# Fitting a nanobody to a Streptomyces DUF2442 protein

Nonpolar side chains gain from leaving water, whereas charged groups pay for burial unless they find a partner. The site studied here, on a DUF2442 domain-containing protein from Streptomyces, posed both problems at once: isoleucine, leucine, valine and proline lay among acidic loops.

Target sequence: MEHAPILVHRISPTGGRRVVIRIRGVDTVLGMAFSDADLIEFLRRIDIPDPDELVLGDSEVIAWQGGQPHQYEETGPA

Starting nanobody sequence: EVQLVESGGGLVQAGGSLRLSCVASGISLKNQYLAWYRQPPGNERDWVATIFFKIILYADSVKGRFTVSRDNAKNTLYLQMNSLEPEDTATYYCWDNLHEIWGQGTLVTVSS

Predicted complex (target, then binder):
């Protein structure tokens, strides 16, 4: 089974999600995203066109590995 | 239904050039994770190149001679092959990594 090349890791305990590009088994870390805006900016910096359309349109090239898409902090009581 | 159709293969003399096309239907290639492979006669399929947006990787055996490009308006992936050698003789396939779909292939024969 082939995996999506843009990987958004699980929500970290302190919030945020690590964003990785994986192409032919080589991982490149783009950064830690705390919002859709951060994720969009990471993709823009590597010249992915229309990254807002990819992120907000739930493109299949993005795999959300744990937690819900578009969430960057665990849901729970304060 | 999703289909990939390669074309542009043929007979060419060593040192010559060909451009292969892979036209997609049923999916958009704009945001796809794509590759070219080739299968020499009597051998297994070998990786040639991968493209994901502006990230392009080539096999060492074709670097500097082959160029991958994409025309989103035509929903087409291209493989420009220059300085062809007899060892480039193969059936060339385009491959959609996300959907695991092969095209039917196009035969390239390079004569010495």

All structures and binding changes were computed from modelled interfaces, and none was measured. Numbering is sequential along each chain, not by an antibody scheme. Mutated residues belong to the nanobody, and their contact partners to the target. Each trial was compared with the working design, the best so far.

## Trial 1

Asn97Glu and Glu100Gln altered CDR3, where Asn97 had rested against the target's Glu2 and Glu100 had hydrogen-bonded to its backbone. The pair was predicted to help binding and became the working design. Gln100 lay against His3, which Glu97 only grazed, and the nanobody's Phe52 reached Ile21. Moving a negative charge away from Glu2 may have contributed.

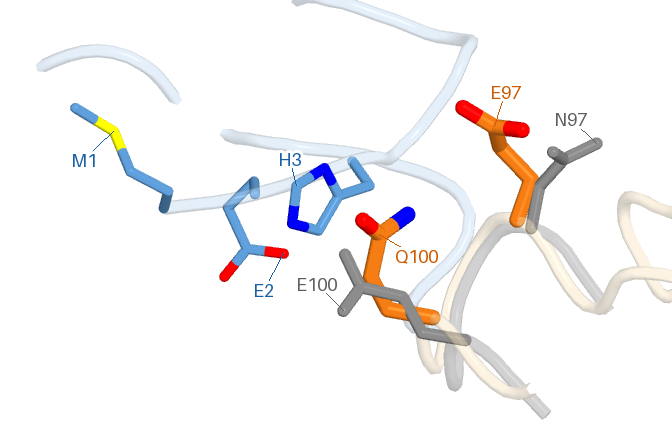
Glu100Gln and Asn97Glu near target Met1, Glu2 and His3, with old side chains gray, new ones orange and target residues blue. Here and below, any dashes link polar atoms that lie close in one sampled model; some don't hold up in repeat predictions, and the text doesn't count them.

## Trial 2

Glu97Asn and His99Tyr replaced a glutamate that grazed His3 and a histidine hydrogen-bonded to Glu60. In the computational screen, binding was essentially unchanged, and the working design stayed. Asn97 also only grazed His3, while Tyr99 kept the bond and added contact with Met1. Preserving the main polar interaction may explain the tie.

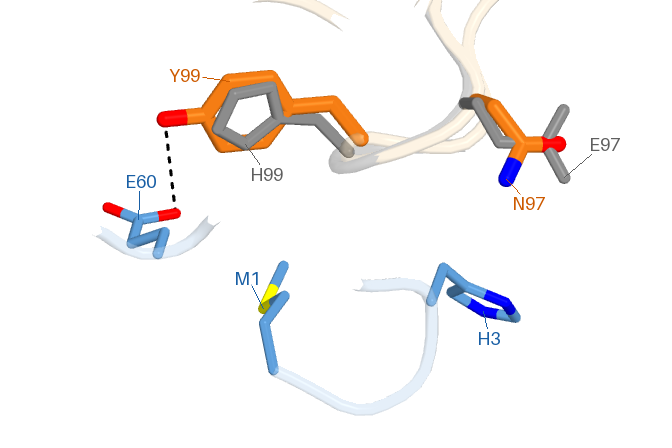
His99Tyr and Glu97Asn beside target Met1, His3 and Glu60.

## Trial 3

Asn31Tyr and Tyr33Met changed CDR1, where Asn31 had skimmed Val61 and Tyr33 had covered Pro5 and Ile23. They left the nanobody a weaker predicted binder and were dropped. Tyr31 met Leu54 and Met33 kept the old partners, but the nanobody's Phe52 lost Ile23 and Val61, and its Leu57 lost Arg24. These indirect losses may have outweighed the gain.

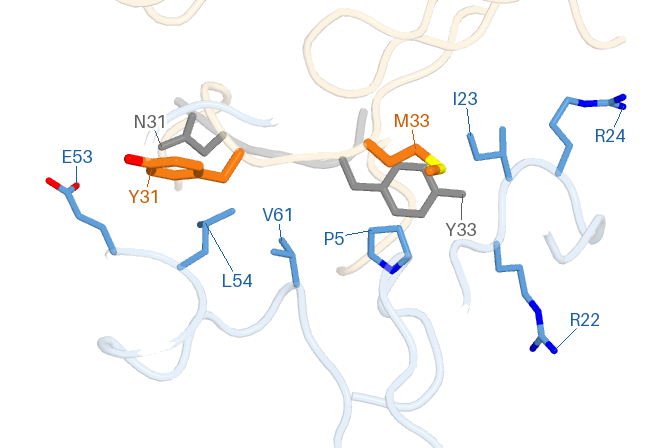
Tyr33Met and Asn31Tyr with target Pro5, Ile23, Leu54 and Val61.

## Trial 4

Thr50Ala and Phe53Ile shrank two CDR2 residues. Thr50 had brushed Ile23 and Arg24, while Phe53 had lain against Ile48, Pro49 and Leu54. The predicted result was, in short, far worse, and neither was kept. The model could not place the variant reliably. Losing the broad aromatic face was a plausible cause, though the alanine could have contributed.

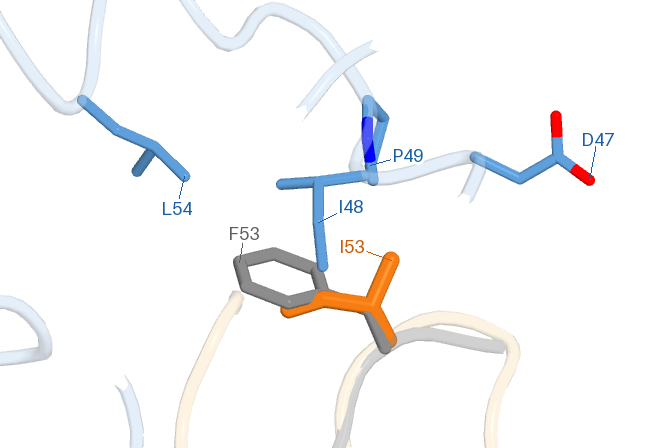
Phe53Ile, overlaid on the earlier pose, near target Asp47, Ile48, Pro49 and Leu54.

## Trial 5

Tyr33Met, Leu57Arg and His99Tyr came next. Tyr33 had contacted Pro5 and Ile23, Leu57 had contacted Ile23 and Arg24, and His99 had bonded to Glu60. Together they helped predicted binding and entered the working design. Met33 and Tyr99 preserved those interactions, Arg57 merely skimmed Ile23, and the nanobody's Asn31 gained Leu54 while its Phe52 lost Ile23 and Val61. The contacts did not explain the improvement.

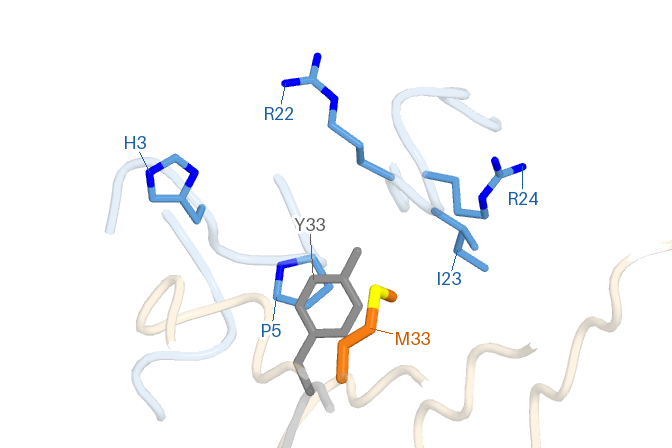
Tyr33Met among target His3, Pro5, Arg22, Ile23 and Arg24.

## Trial 6

Met33Thr, Lys54Arg and Tyr99Arg replaced residues that had, respectively, covered Pro5 and Ile23, grazed Asp47, and bonded to Glu60. The screen predicted much weaker binding, and the set was discarded. Arg54 leaned on Asp47 and Arg99 formed a salt bridge with Glu60, but Thr33 hardly reached its partners. Threonine was perhaps too short, and an exposed salt bridge often yields little in return.

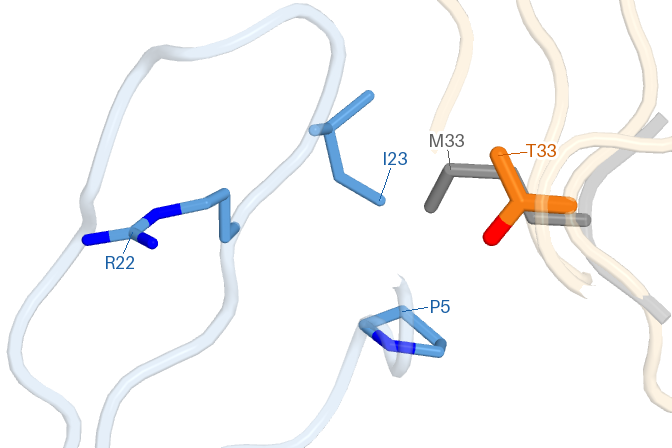
Met33Thr beside target Pro5, Arg22 and Ile23.

## Trial 7

Asn31Tyr, Thr50Ile and Glu97Gln touched all three CDRs. Asn31 had rested on Leu54, Thr50 had brushed Ile23 and Arg24, and Glu97 had grazed His3. The trio made the nanobody a stronger predicted binder and was carried forward.

Tyr31 spread across Ile48, Pro49, Leu54 and Val61 and hydrogen-bonded to the backbone of Pro49 and Asp50. Ile50 settled on Ile23, Gln97 bonded to the His3 backbone, and the nanobody's Lys30 gained a salt bridge with Asp50. Tyrosine's nonpolar ring and polar tip appeared to suit this patch. However, the same mutation had made far less contact in trial 3, so its fit probably depended on the surrounding residues.

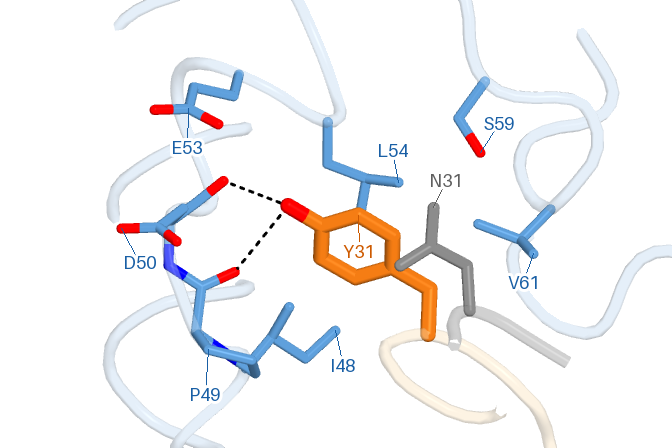
Asn31Tyr among target Ile48, Pro49, Asp50, Leu54 and Val61.

## Trial 8

Tyr31Ile, Ile55Phe and Gln100Tyr replaced the tyrosine on the Pro49 patch, an isoleucine nestled against Ile21, Ile23 and Ile46, and the glutamine on His3. The computed verdict was far worse, and the working design stood. No dependable pose emerged. Isoleucine could not supply Tyr31's hydrogen bonds, and a ring at 55 may have crowded the target's isoleucines.

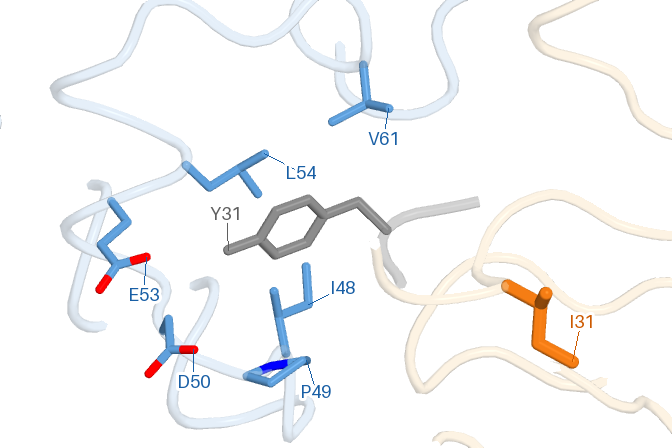
Tyr31Ile, overlaid on the earlier pose, near target Ile48, Pro49, Asp50 and Leu54.

## Trial 9

Tyr31Asn and Tyr99His restored starting residues in place of tyrosines that had bonded to the Pro49–Asp50 backbone and to Glu60. The reversal hurt predicted binding and was not retained. Asn31 only skimmed Leu54 and Val61, His99 scarcely met Glu60, and the nanobody's Lys30 lost its salt bridge. The shorter side chains apparently lacked the reach that this pose required.

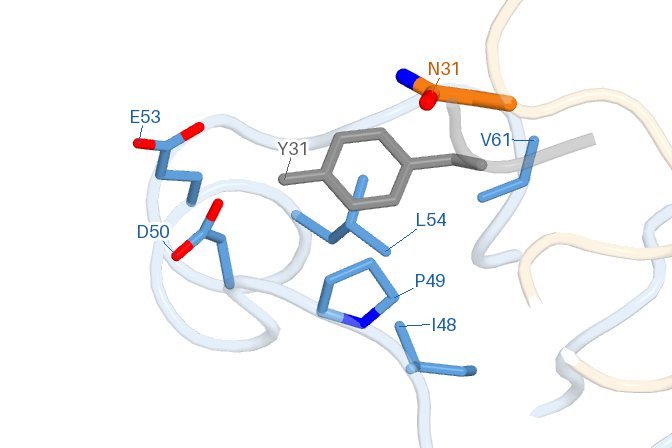
Tyr31Asn beside target Ile48, Pro49, Asp50, Leu54 and Val61.

## Trial 10

Tyr31Leu, Phe53Tyr and Leu98Ile altered the tyrosine on the Pro49 patch, the ring over Asp47, Ile48 and Pro49, and a leucine touching Met1, Ala4, Glu60 and Val61. The screen predicted a large loss of binding, so none was kept. Tyr53 retained its partners, but Leu31 gave up Ile48 and the backbone bonds. Ile98 touched only Met1 and Pro5, and the nanobody's Tyr99 lost its Glu60 bond. Hydrophobicity alone seemed insufficient without matching shape and polar groups.

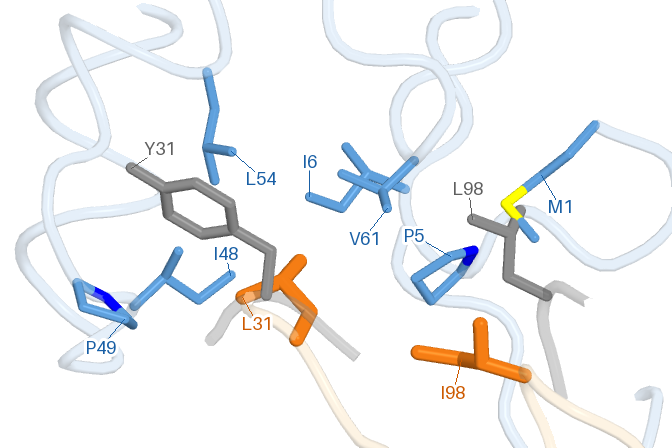
Tyr31Leu and Leu98Ile with target Met1, Pro5, Ile48, Pro49, Leu54 and Val61.

## Trial 11

Ile55Thr, Arg57Leu and Leu98Met replaced Ile55 on the isoleucine cluster, Arg57 (now resting on Ile23 and bonded to Thr28), and Leu98 beside Ala4 and Val61. They rendered the nanobody a much weaker predicted binder and were set aside. Thr55 held no lasting contact, Leu57 lacked the Thr28 bond, and Met98 traded Ala4 for Pro5. The nanobody's Lys30 also lost its salt bridge. Uncovering the target's isoleucines was a likely cost.

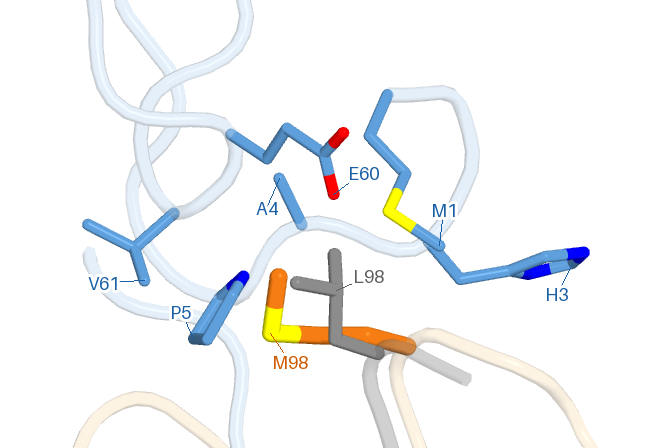
Leu98Met among target Met1, Ala4, Pro5, Glu60 and Val61.

## Trial 12

Tyr31Gln, Phe53Leu and Ile55Arg removed both rings touching Ile48 and Pro49, along with the isoleucine facing Ile21, Ile23 and Ile46. The prediction, in brief, was far worse, and the set was dropped. The binding orientation became uncertain. Lost aromatic surface and a charge directed at nonpolar residues were both plausible causes.

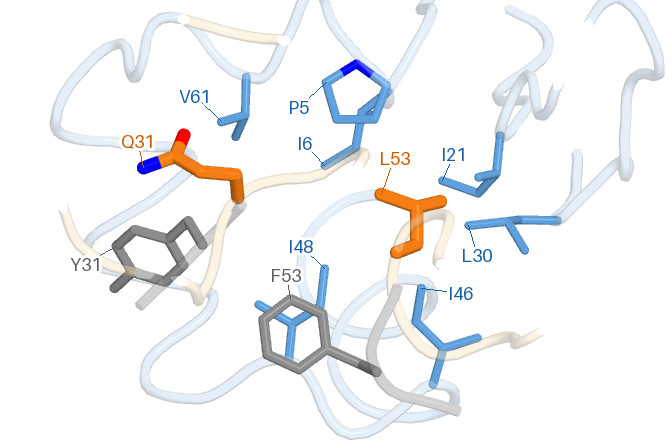
Tyr31Gln and Phe53Leu, overlaid on the earlier pose, with target Ile21, Ile46, Ile48 and Val61.

## Trial 13

Tyr31Glu and Gln97Arg put charges in place of residues that had bonded to the target backbone, at Pro49–Asp50 and His3. They hurt predicted binding badly and were not adopted. The model found no convincing arrangement. Glu31 would have faced a nonpolar patch bordered by the target's acidic Asp50 and Glu53, probably a poor setting for a carboxylate.

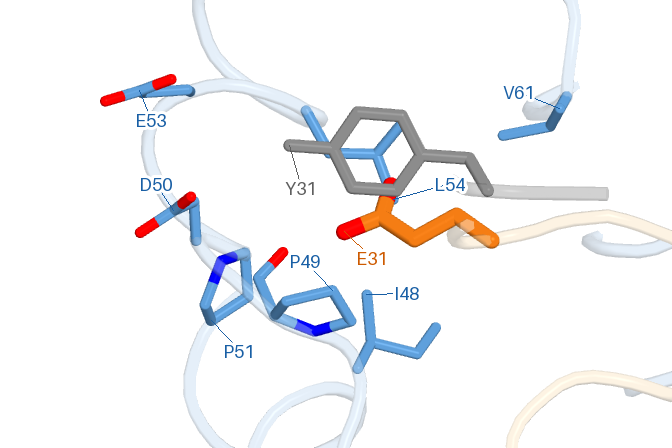
Tyr31Glu, overlaid on the earlier pose, near target Pro49, Asp50, Glu53 and Leu54.

## Trial 14

Tyr31Ile, Leu98Tyr and Gln100Leu changed the residues resting on the Pro49 patch, on Ala4 and Val61, and on His3. The screen predicted sharply weaker binding, leaving the working design in place. As in trial 8, the complex could not be modelled with confidence. The shared Tyr31Ile was therefore suspect, although it was never tested alone.

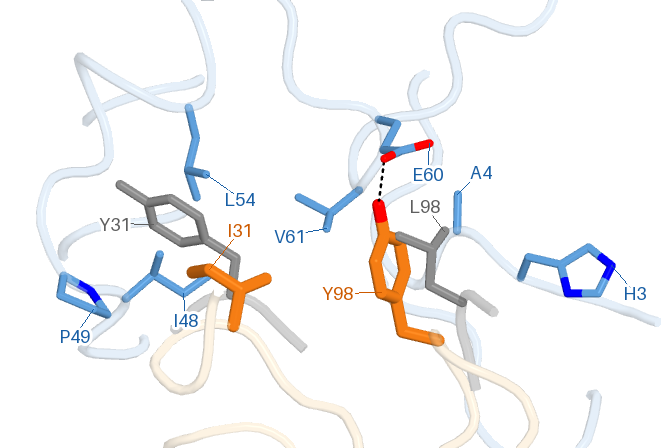
Tyr31Ile and Leu98Tyr with target His3, Ala4, Pro49, Leu54, Glu60 and Val61.

## Trial 15

Lys30Arg and Lys54Thr replaced two lysines. Lys30 had touched Pro49 and paired with Asp50, while Lys54 had lain along Ile46 and Asp47, bonding to the backbone of Arg45 and Ile46. The pair lowered predicted affinity and was dropped. Arg30 kept the salt bridge, but Thr54 lost the Arg45 bond and the nanobody's Tyr31 lost its bond to Asp50. These missing backbone bonds may account for the decline.

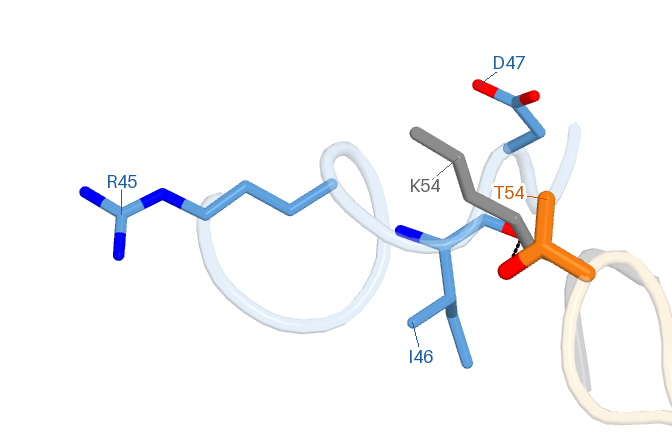
Lys54Thr beside target Arg45, Ile46 and Asp47.

## Trial 16

Phe52Met and Leu98Tyr replaced a ring surrounded by Pro5, Ile6, Ile21, Ile46 and Ile48, and the leucine beside Ala4 and Val61. The computed outcome was, simply, far worse, and neither was retained. Met52 reached only Ile6 and Ile21. Tyr98 bonded to Glu60 and the Met1 backbone but left Ala4 and Val61, while the nanobody's Tyr99 lost its own Glu60 bond. The new polar contacts apparently could not repay the lost nonpolar burial.

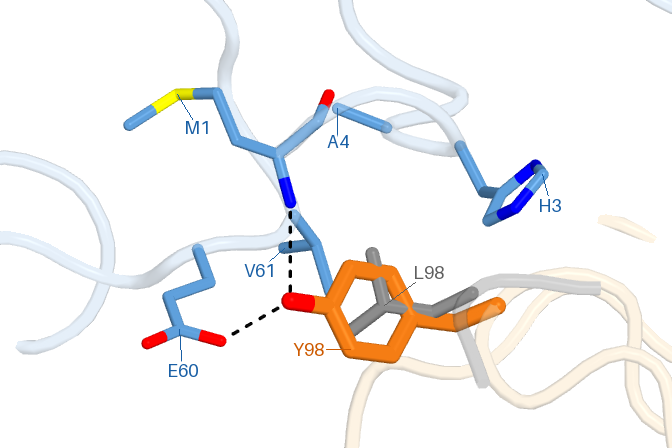
Leu98Tyr among target Met1, His3, Ala4, Glu60 and Val61.

## Trial 17

Lys30Tyr and Tyr99Phe removed the amine paired with Asp50 and the hydroxyl bonded to Glu60. The combination greatly hurt predicted binding and was discarded. Both new rings scarcely touched their acidic partners, and the nanobody's Tyr31 slipped from Ile48 and Pro49. The two polar anchors had probably helped to hold the nonpolar contacts in register.

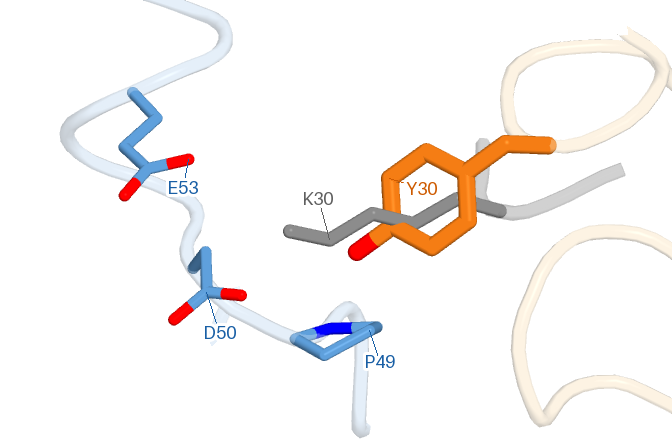
Lys30Tyr near target Pro49, Asp50 and Glu53.

## What the target favored

The best design came from trial 7. It had a confidently modelled interface and was predicted to bind far better than the start, differing by Asn31Tyr, Tyr33Met, Thr50Ile, Leu57Arg, Asn97Gln, His99Tyr and Glu100Gln.

Final nanobody sequence: EVQLVESGGGLVQAGGSLRLSCVASGISLKYQMLAWYRQPPGNERDWVAIIFFKIIRYADSVKGRFTVSRDNAKNTLYLQMNSLEPEDTATYYCWDQLYQIWGQGTLVTVSS

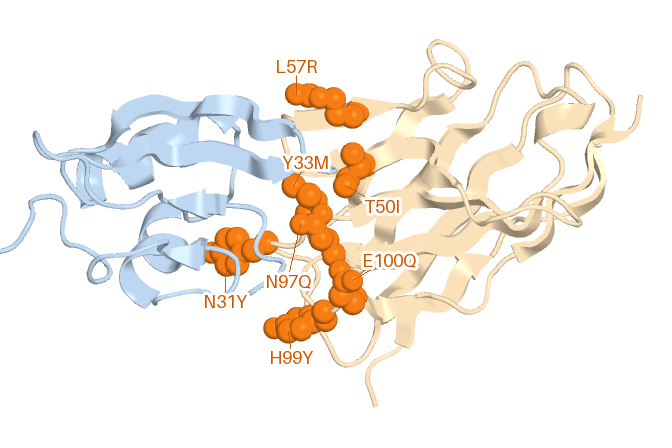
The final complex, with the target pale blue, the nanobody pale orange and side chains that differ from the start as orange spheres.

Because mutations always came in groups, the preference at each position remained an inference. The predictions favored a closely fitted nonpolar center on the nanobody: phenylalanines at 52 and 53, isoleucines at 50 and 55, and Met33, together covering the target's isoleucines and prolines. Tyr31 extended that surface while bonding to the target backbone, and Leu98 fitted beside the target's Ala4 and Val61.

At the rim, they favored hydrogen-bond donors with enough reach: the nanobody's Lys30 for Asp50, Lys54 for the Arg45 backbone, Arg57 for Thr28, Tyr99 for Glu60 and Gln97 for the His3 backbone. They disfavored variants that shrank the central side chains, replaced Tyr31, put charge against nonpolar patches or removed the partners of the target's Asp50 and Glu60.